# Substitutions in a nanobody designed against a Xanthocytophaga flavus protein

A phenylalanine on a loop, met by the nanobody's CDR1 and CDR3, marked the modelled binding site on the heavy metal-associated domain-containing protein of Xanthocytophaga flavus. All structures and outcomes described here were computed, and none was measured in the laboratory.

Target sequence: MYIRSVLLVAVLSTVVAKGQQLNLMEIGIDGLTCSLCSRSVEMSLRKLDFVQTVYMDLEKTQGRIYFKPELDPQPDKIAQAVKNAGYSVRFLTAVFRLTAGSSKGKCFSIGKNTFQILPFRPDLTWSARHAAKENRSVVQANPVGLDEQAFRFIGKQYLTKTEYTRYRKTILEPTPDSCKGSSVYKITPIDPQ

Starting nanobody: EVQLVESGGGLVQPGGSLRLSCTTSTSISSLLAVGWYRQAPGKQRELVASITSGGSTNYADSMKGRFTISRDNARNTVFLEMNNLTTEDTAVYYCNAYYSGEYYRIYRYWGQGTQVTVSS

A model of the two together, with the target as the first chain:
Amino acid sequence: MYIRSVLLVAVLSTVVAKGQQLNLMEIGIDGLTCSLCSRSVEMSLRKLDFVQTVYMDLEKTQGRIYFKPELDPQPDKIAQAVKNAGYSVRFLTAVFRLTAGSSKGKCFSIGKNTFQILPFRPDLTWSARHAAKENRSVVQANPVGLDEQAFRFIGKQYLTKTEYTRYRKTILEPTPDSCKGSSVYKITPIDPQ
Amino acid sequence: EVQLVESGGGLVQPGGSLRLSCTTSTSISSLLAVGWYRQAPGKQRELVASITSGGSTNYADSMKGRFTISRDNARNTVFLEMNNLTTEDTAVYYCNAYYSGEYYRIYRYWGQGTQVTVSS
Repeated sequence: MYIRSVLLVAVLSTVVAKGQQLNLMEIGIDGLTCSLCSRSVEMSLRKLDFVQTVYMDLEKTQGRIYFKPELDPQPDKIAQAVKNAGYSVRFLTAVFRLTAGSSKGKCFSIGKNTFQILPFRPDLTWSARHAAKENRSVVQANPVGLDEQAFRFIGKQYLTKTEYTRYRKTILEPTPDSCKGSSVYKITPIDPQ
Repeated sequence: EVQLVESGGGLVQPGGSLRLSCTTSTSISSLLAVGWYRQAPGKQRELVASITSGGSTNYADSMKGRFTISRDNARNTVFLEMNNLTTEDTAVYYCNAYYSGEYYRIYRYWGQGTQVTVSS
């Protein structure tokens, strides 16, 4: 007499509230013309203690950066690492997983970092794309997840000189009191195309 | 889906003026920004002007002083007033709009374009 064993797969369906998370950054680099140049930037980025992995793309003149989960990334140190390697930053972007309702806030926090959302500027989004062709890597860094969004870092260290000069007044607007914290980084959403 | 319809293009003599209109199917006050781009034959599409939901305007350097972007929220229409036109302003002019969804997701929409020809 066979007892039909019903395999009770106890999938522990925990209702885990998804927290905000920084998934990756992409850094665009001017003057990246050769594999040795690319390696130099890669090594400089890998020296940062919060960096887990770096993937360089010489054709797109950019790097993709993944972070250690226990540490808070420092975007300003990423930009400085490119400068220390002898190159200029073209852009810095990040992909975040966000919680429902976050789209109404002026900022959000992950660890000790606060990210202040500046008003959308279509011309800053447009300039983050590669010159003669749309930069698919910036758009493709906008992940498949429905709760994820890409942002561009806004500041002197992340913008070209022309971009910074053009938008300085908007960039220097005061941080709202509700967004003050120990480390505040200004960002704006990116057009996914 | 946001639909955009451009109008007001045509033939104009050098030194002349045109007013382009872009009518949106959605309230303009609910859009992040509306902008005008242009594309001359053999060239890439370039920004001309944009206006945000908060009323901030931006102009490409080559258009400063000659072009004015404005909006009429009641008519869901954004205007581009172009003055002192030259043959270098000959292009197809496109309206575009940006909408923000959940998670700050950005959606971009384009109109079909309207031809502006500056010729004597």

Residues are numbered sequentially along each chain, not by an antibody scheme. Initially, binder Leu32, Tyr98 and Ile106 gathered around that phenylalanine, target Phe120, while framework residues met target Asp123 and Trp126. Each trial made two substitutions in the working design, the best nanobody up to that point, and was compared with it. Since substitutions came in pairs, their individual effects could only be inferred.

## Trial 1: Tyr103 to Asn and Tyr104 to Thr

Replacing these CDR3 tyrosines with Asn and Thr greatly reduced predicted binding. Tyr103 had rested on target Leu98, Thr99 and Ala100, and Tyr104 had reached target Ile117 and Phe151. The variant could not be placed reliably, perhaps because short polar side chains left this largely hydrophobic surface uncovered.

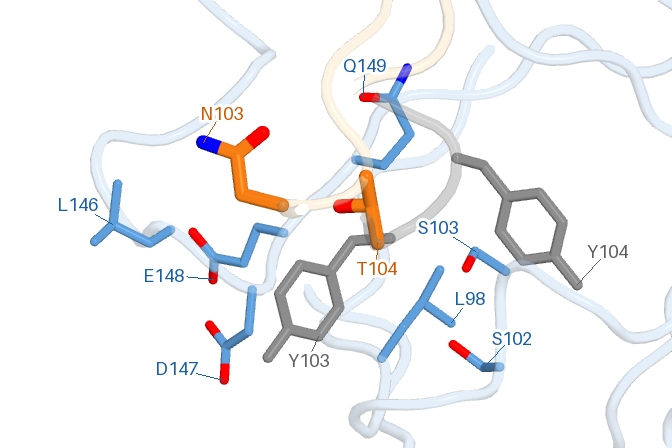
Tyr103 to Asn and Tyr104 to Thr overlaid on the earlier pose, with old side chains gray, new ones orange and target residues, including Leu98 and Leu146, blue. The close-ups each come from a single predicted structure, whose polar contacts are dashed; the text follows the consensus of the predictions, so the two can differ.

## Trial 2: Tyr104 to Gly and Arg105 to His

The Gly104 and His105 variant underperformed severely in silico and had no dependable pose. Arg105 had hydrogen bonded to the backbone of target Gly145, Leu146 and Glu148. Histidine probably lacked the reach for those bonds, while glycine offered no side chain to replace the tyrosine's packing.

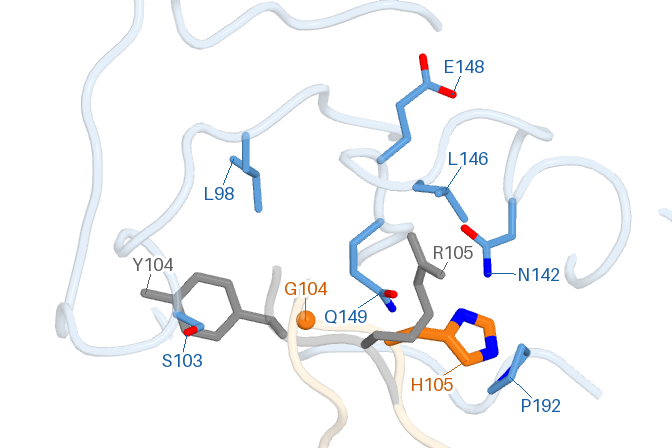
Tyr104 to Gly and Arg105 to His on the earlier pose, near target Leu146 and Glu148.

## Trial 3: Ser50 to Asp and Ile106 to Thr

Predicted binding fell sharply with Asp50 and Thr106, and no clear pose emerged. Ser50 in CDR2 had only grazed target Pro122, whereas Ile106 in CDR3 had lain against target Phe120 and Pro189. Threonine may have weakened that nonpolar contact, and aspartate may have been unfavorable near target Asp123.

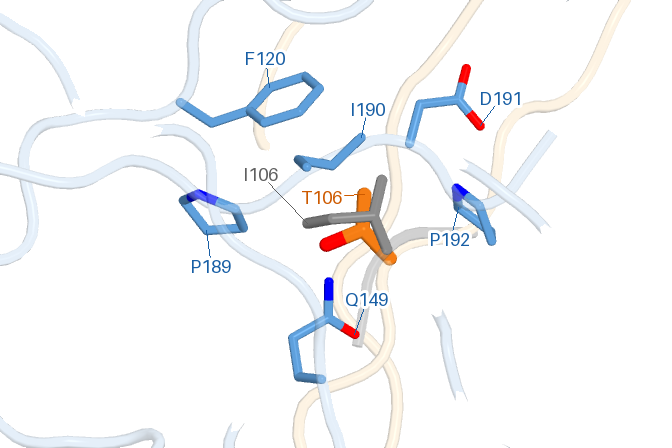
Ile106 to Thr on the earlier pose, beside target Phe120 and Pro189.

## Trial 4: Tyr98 to Gly and Tyr103 to Thr

Introducing Gly98 and Thr103 strongly reduced predicted binding and left the pose uncertain. The ring of Tyr98 in CDR3 had spanned target Phe120, Pro122 and Asp191. Glycine removed that ring and may have loosened the loop, while threonine offered less surface to target Leu98 and Ala100.

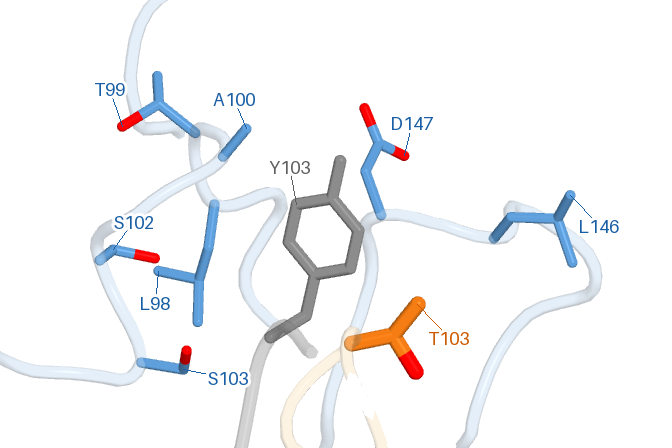
Tyr103 to Thr on the earlier pose, beside target Leu98, Thr99 and Ala100.

## Trial 5: Asn58 to His and Tyr104 to Phe

The His58 and Phe104 variant outperformed the starting nanobody in silico and became the working design. In CDR2, His58 lost the asparagine's hydrogen bond to target Asp123 but lay against both Asp123 and Arg166. Phe104 kept the tyrosine's packing without its hydrogen bonds to the backbone of target Ser102 and Gly105, suggesting that the hydroxyl was dispensable.

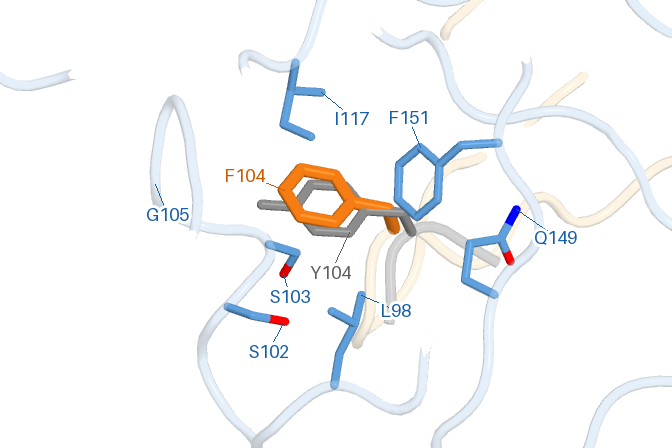
Tyr104 to Phe among target Leu98, Ile117 and Phe151.

## Trial 6: Ser56 to Arg and Arg108 to Asn

With Arg56 and Asn108, predicted binding was much reduced and the complex could not be modelled confidently. Arg108 in CDR3 had formed a salt bridge with target Asp191, which neutral asparagine cannot supply. Ser56 in CDR2 had brushed target Arg121, so arginine there may have added repulsion.

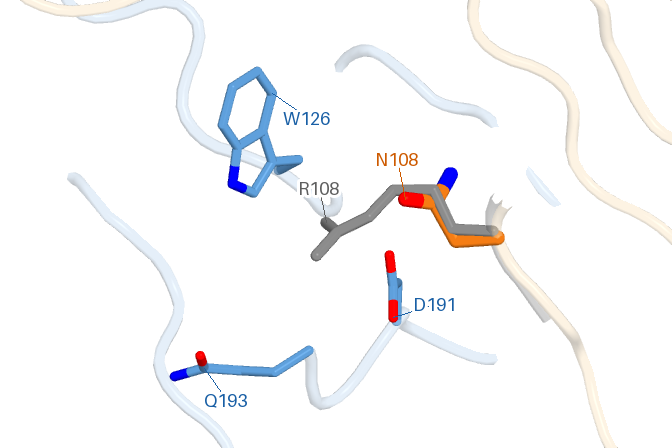
Arg108 to Asn on the earlier pose, near target Trp126, Asp191 and Gln193.

## Trial 7: Gly54 to Asp and Tyr103 to Arg

Asp54 and Arg103 together improved predicted binding, and both were carried forward. Arg103 preserved the tyrosine's packing and added a hydrogen bond to the backbone of target Leu98. Asp54 in CDR2 brought a complementary charge just within reach of target Arg121. These gains apparently outweighed losses elsewhere, including the bonds from binder Arg105 to target Leu146 and Gln149.

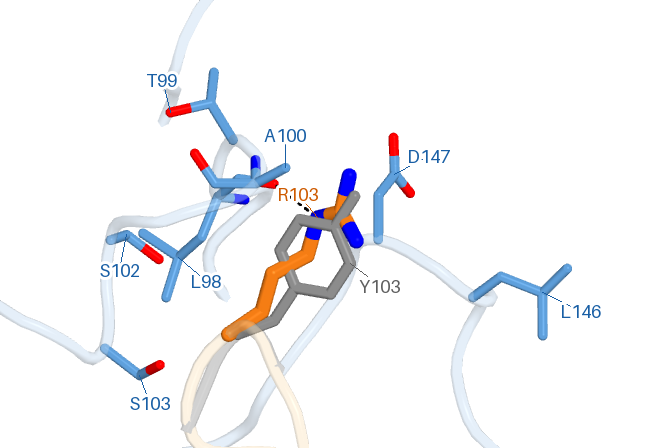
Tyr103 to Arg beside target Leu98, Thr99, Ala100 and Asp147.

## Trial 8: Arg103 to Ile and Phe104 to Leu

Predicted binding was essentially unchanged by Ile103 and Leu104, which were not retained. Ile103 exchanged the bond to target Leu98 for one from its own backbone to target Ser103. Leu104 still reached target Ile117 and Phe151, so an aromatic ring seemed unnecessary there.

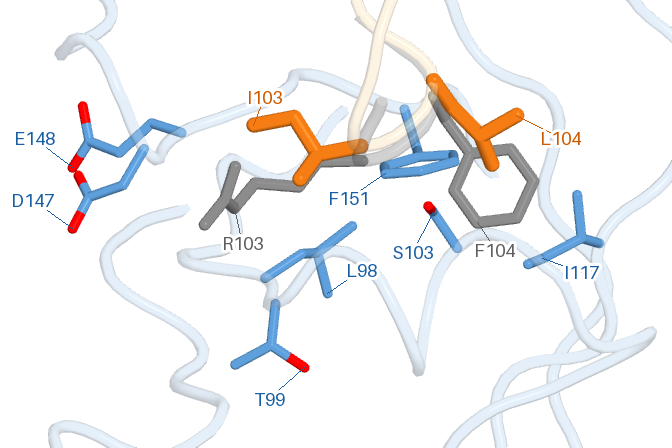
Arg103 to Ile and Phe104 to Leu near target Leu98, Ile117 and Phe151.

## Trial 9: Leu32 to Trp and Phe104 to Trp

The double tryptophan variant underperformed the working design in silico. Trp32 in CDR1 extended from target Phe120 to Pro189, and Trp104 added target Phe108 and Pro189. However, position 104 lost its backbone hydrogen bond to target Gln149, and binder Tyr98 and Ile106 lost target Thr125 and Asp191, respectively. The larger rings may have displaced their neighbors.

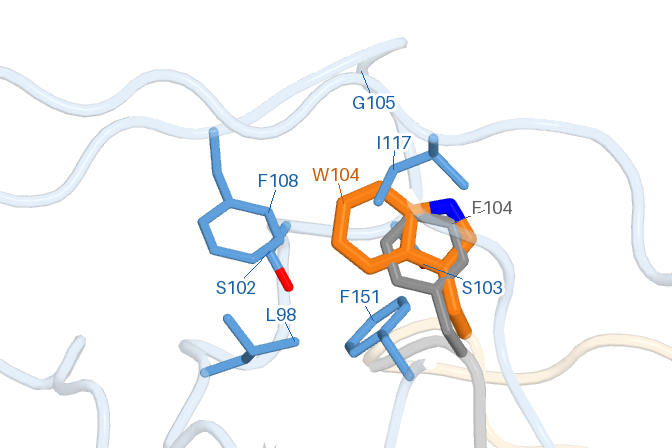
Phe104 to Trp among target Phe108, Ile117 and Phe151.

## Trial 10: Leu32 to Phe and Phe104 to Asn

Combining Phe32 with Asn104 greatly reduced predicted binding and gave no reliable pose. Asparagine, both short and polar, was probably a poor partner for target Ile117 and Phe151, although a bulkier residue 32 could also have crowded target Phe120.

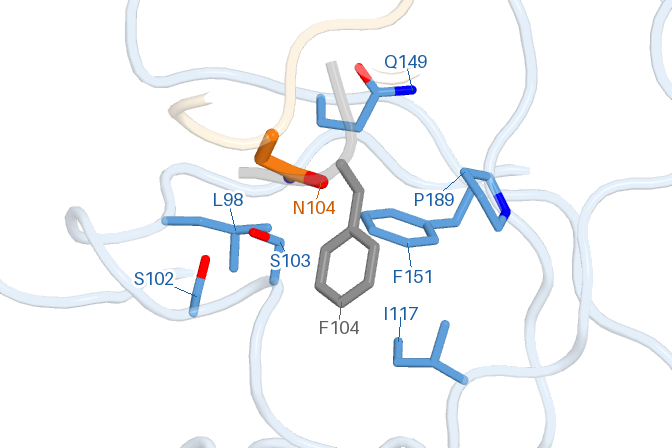
Phe104 to Asn on the earlier pose, near target Ile117 and Phe151.

## Trial 11: Arg103 to Leu and Phe104 to Gln

The Leu103 and Gln104 variant outperformed the working design in silico and replaced it. Leu103 settled against target Ala100, Ser103 and Gln149. Gln104 retained target Ile117 and Phe151, perhaps because glutamine has one more methylene than asparagine. Binder Thr52 gained contact with target Pro122, and Arg105 with target Leu146 and Pro192. Both substituted positions lost hydrogen bonds, so their own contacts did not readily explain the improvement.

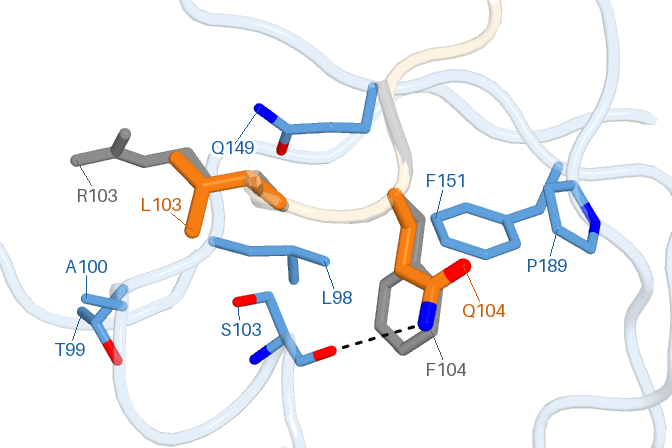
Arg103 to Leu and Phe104 to Gln near target Ala100, Gln149 and Phe151.

## Trial 12: Tyr98 to Phe and Arg108 to Asn

Predicted binding was reduced with Phe98 and Asn108. Phe98 stayed on target Phe120 but lost Pro122. Asn108 hydrogen bonded to target Asp191, giving up the salt bridge and a bond to target His130. Either the missing hydroxyl or the missing charge could have been responsible.

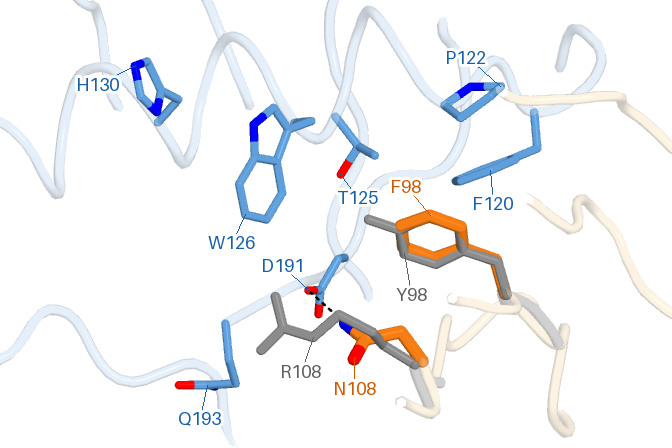
Tyr98 to Phe and Arg108 to Asn near target Phe120, His130 and Asp191.

## Trial 13: Leu103 to Val and Arg108 to Thr

Val103 and Thr108 left predicted binding about unchanged and were not adopted. Valine lay against target Leu98, Thr99, Ala100 and Gln149, and threonine hydrogen bonded to target Asp191. The salt bridge therefore appeared replaceable, at least in this pairing.

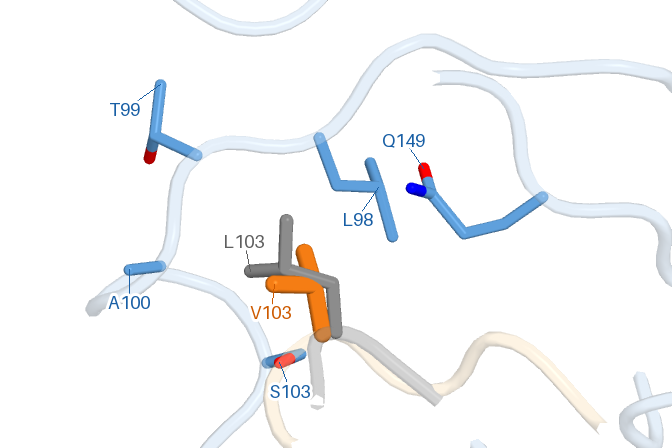
Leu103 to Val beside target Leu98, Ala100 and Gln149.

## Trial 14: Ala33 to Leu and Ile106 to Leu

Leucine at both positions caused a large reduction in predicted binding, with no trustworthy pose. Ala33 in CDR1 had sat against target Phe120 and Pro122, where a larger residue may not have fitted. Leucine at 106 preserved hydrophobicity, but its different branching may have disturbed packing against target Phe120, Pro189 and Ile190.

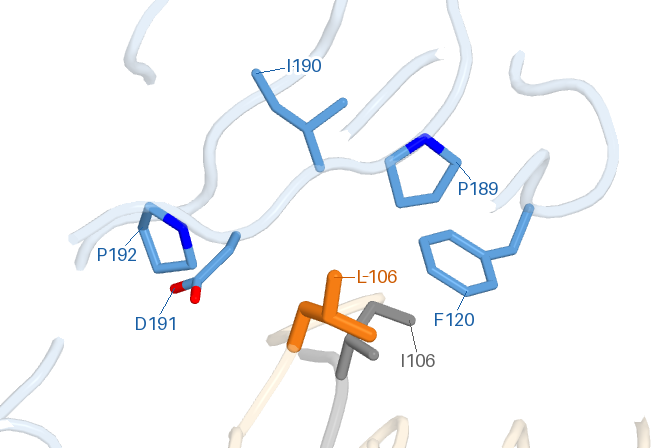
Ile106 to Leu beside target Phe120, Pro189 and Ile190.

## Trial 15: Ala33 to Phe and Ile106 to Thr

The Phe33 and Thr106 variant underperformed by a wide margin in silico and could not be positioned with confidence. Both substitutions bordered target Phe120. The ring plausibly overfilled the alanine's space, while threonine put a hydroxyl into a mostly nonpolar contact.

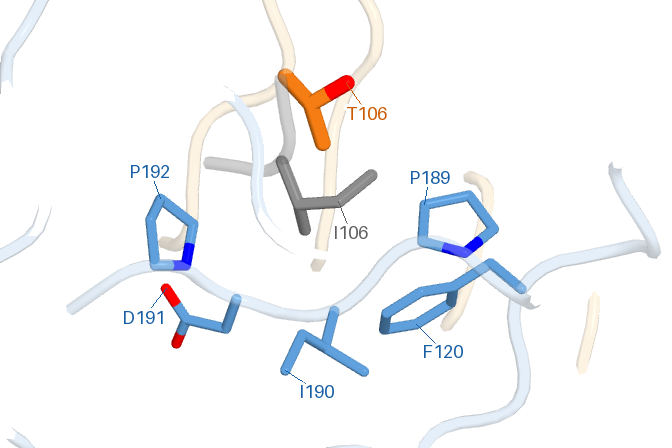
Ile106 to Thr on the earlier pose, near target Phe120, Pro189 and Ile190.

## Trial 16: Thr52 to Ser and Arg105 to Ser

Serine at 52 and 105 sharply reduced predicted binding. Ser52 in CDR2 traded contact with target Pro122 for a hydrogen bond to the backbone of target Phe120. Ser105 merely skimmed target Gln149, and losing the arginine's bonds to the backbone of target Gly145 and Glu148 was probably the greater cost.

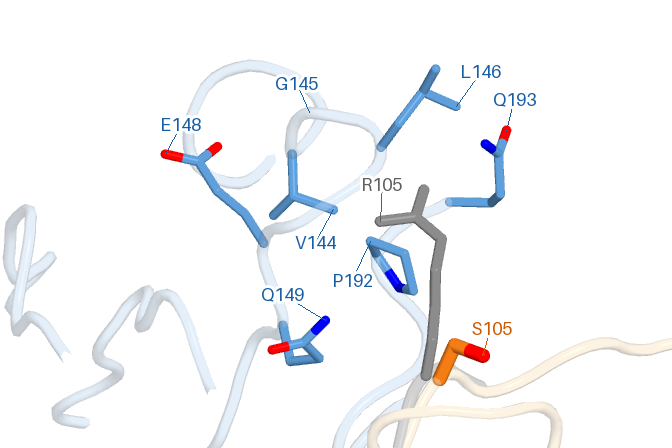
Arg105 to Ser near target Gly145, Glu148 and Gln149.

## Trial 17: Asp54 to Phe and Tyr98 to Ile

With Phe54 and Ile98, predicted binding was greatly reduced and the nanobody adopted a different pose. Phe54 now lay by target Tyr55 and Tyr66, and Ile98 by target Val95 and Glu148. Removing both the Asp54 salt bridge to target Arg121 and the ring against target Phe120 may have destabilized the original arrangement.

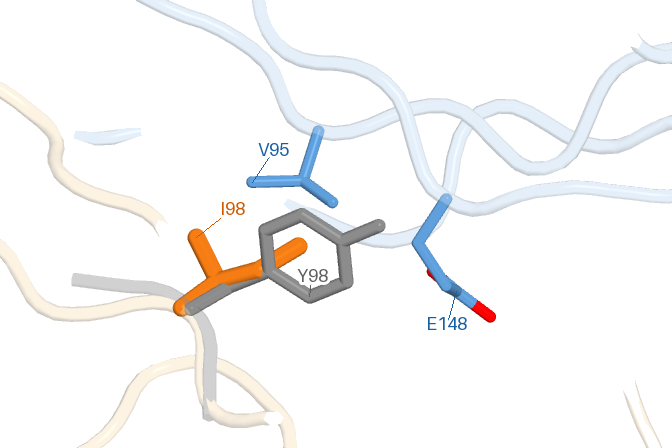
Tyr98 to Ile near target Val95 and Glu148, with the old binder overlaid on the new pose.

## Trial 18: Tyr98 to His and Arg108 to Tyr

The His98 and Tyr108 variant underperformed heavily in silico and yielded no convincing pose. Both original residues had contacted target Asp191. The smaller, more polar histidine may have covered target Phe120 and Pro122 poorly, while tyrosine replaced a flexible cation with a rigid neutral ring.

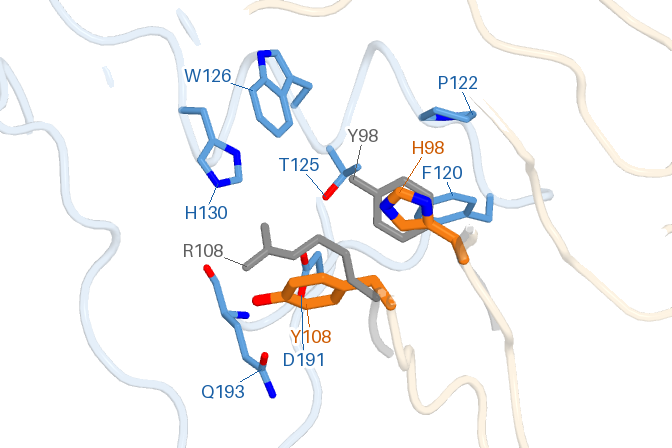
Tyr98 to His and Arg108 to Tyr on the earlier pose, near target Phe120 and Asp191.

## The final design and the target's preferences

The best design came from trial 11 and far outperformed the starting nanobody in silico. It carried Gly54 to Asp, Asn58 to His, Tyr103 to Leu and Tyr104 to Gln.

Final nanobody: EVQLVESGGGLVQPGGSLRLSCTTSTSISSLLAVGWYRQAPGKQRELVASITSDGSTHYADSMKGRFTISRDNARNTVFLEMNNLTTEDTAVYYCNAYYSGELQRIYRYWGQGTQVTVSS

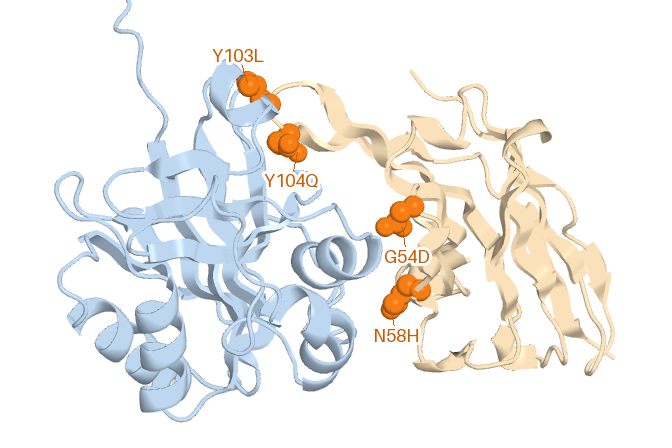
The final complex, with the target pale blue, the binder pale orange and side chains that differ from the start as orange spheres.

The predictions favored close packing around target Phe120 and Pro122, supplied by binder Leu32, a small Ala33, aromatic Tyr98 and branched Ile106, with the framework covering target Trp126. They also favored a long hydrogen bond donor, Arg105, facing the target backbone at Gly145 and Glu148. In CDR2, the preferred design set acidic Asp54 opposite target Arg121 and His58 against target Asp123 and Arg166. Binder position 108 partnered target Asp191, with arginine or, in one pairing, threonine.

Binder positions 103 and 104 allowed the most variety. Position 103 accepted aliphatic residues, tyrosine or arginine, while 104 suited side chains that reached target Ile117 and Phe151, such as Gln, Phe or Leu. With the caveat that all substitutions were paired, the predictions argued against Asn or Thr at either position, Gly or Trp at 104, added bulk at 32 or 33, and replacement of Tyr98, Arg105 or Ile106.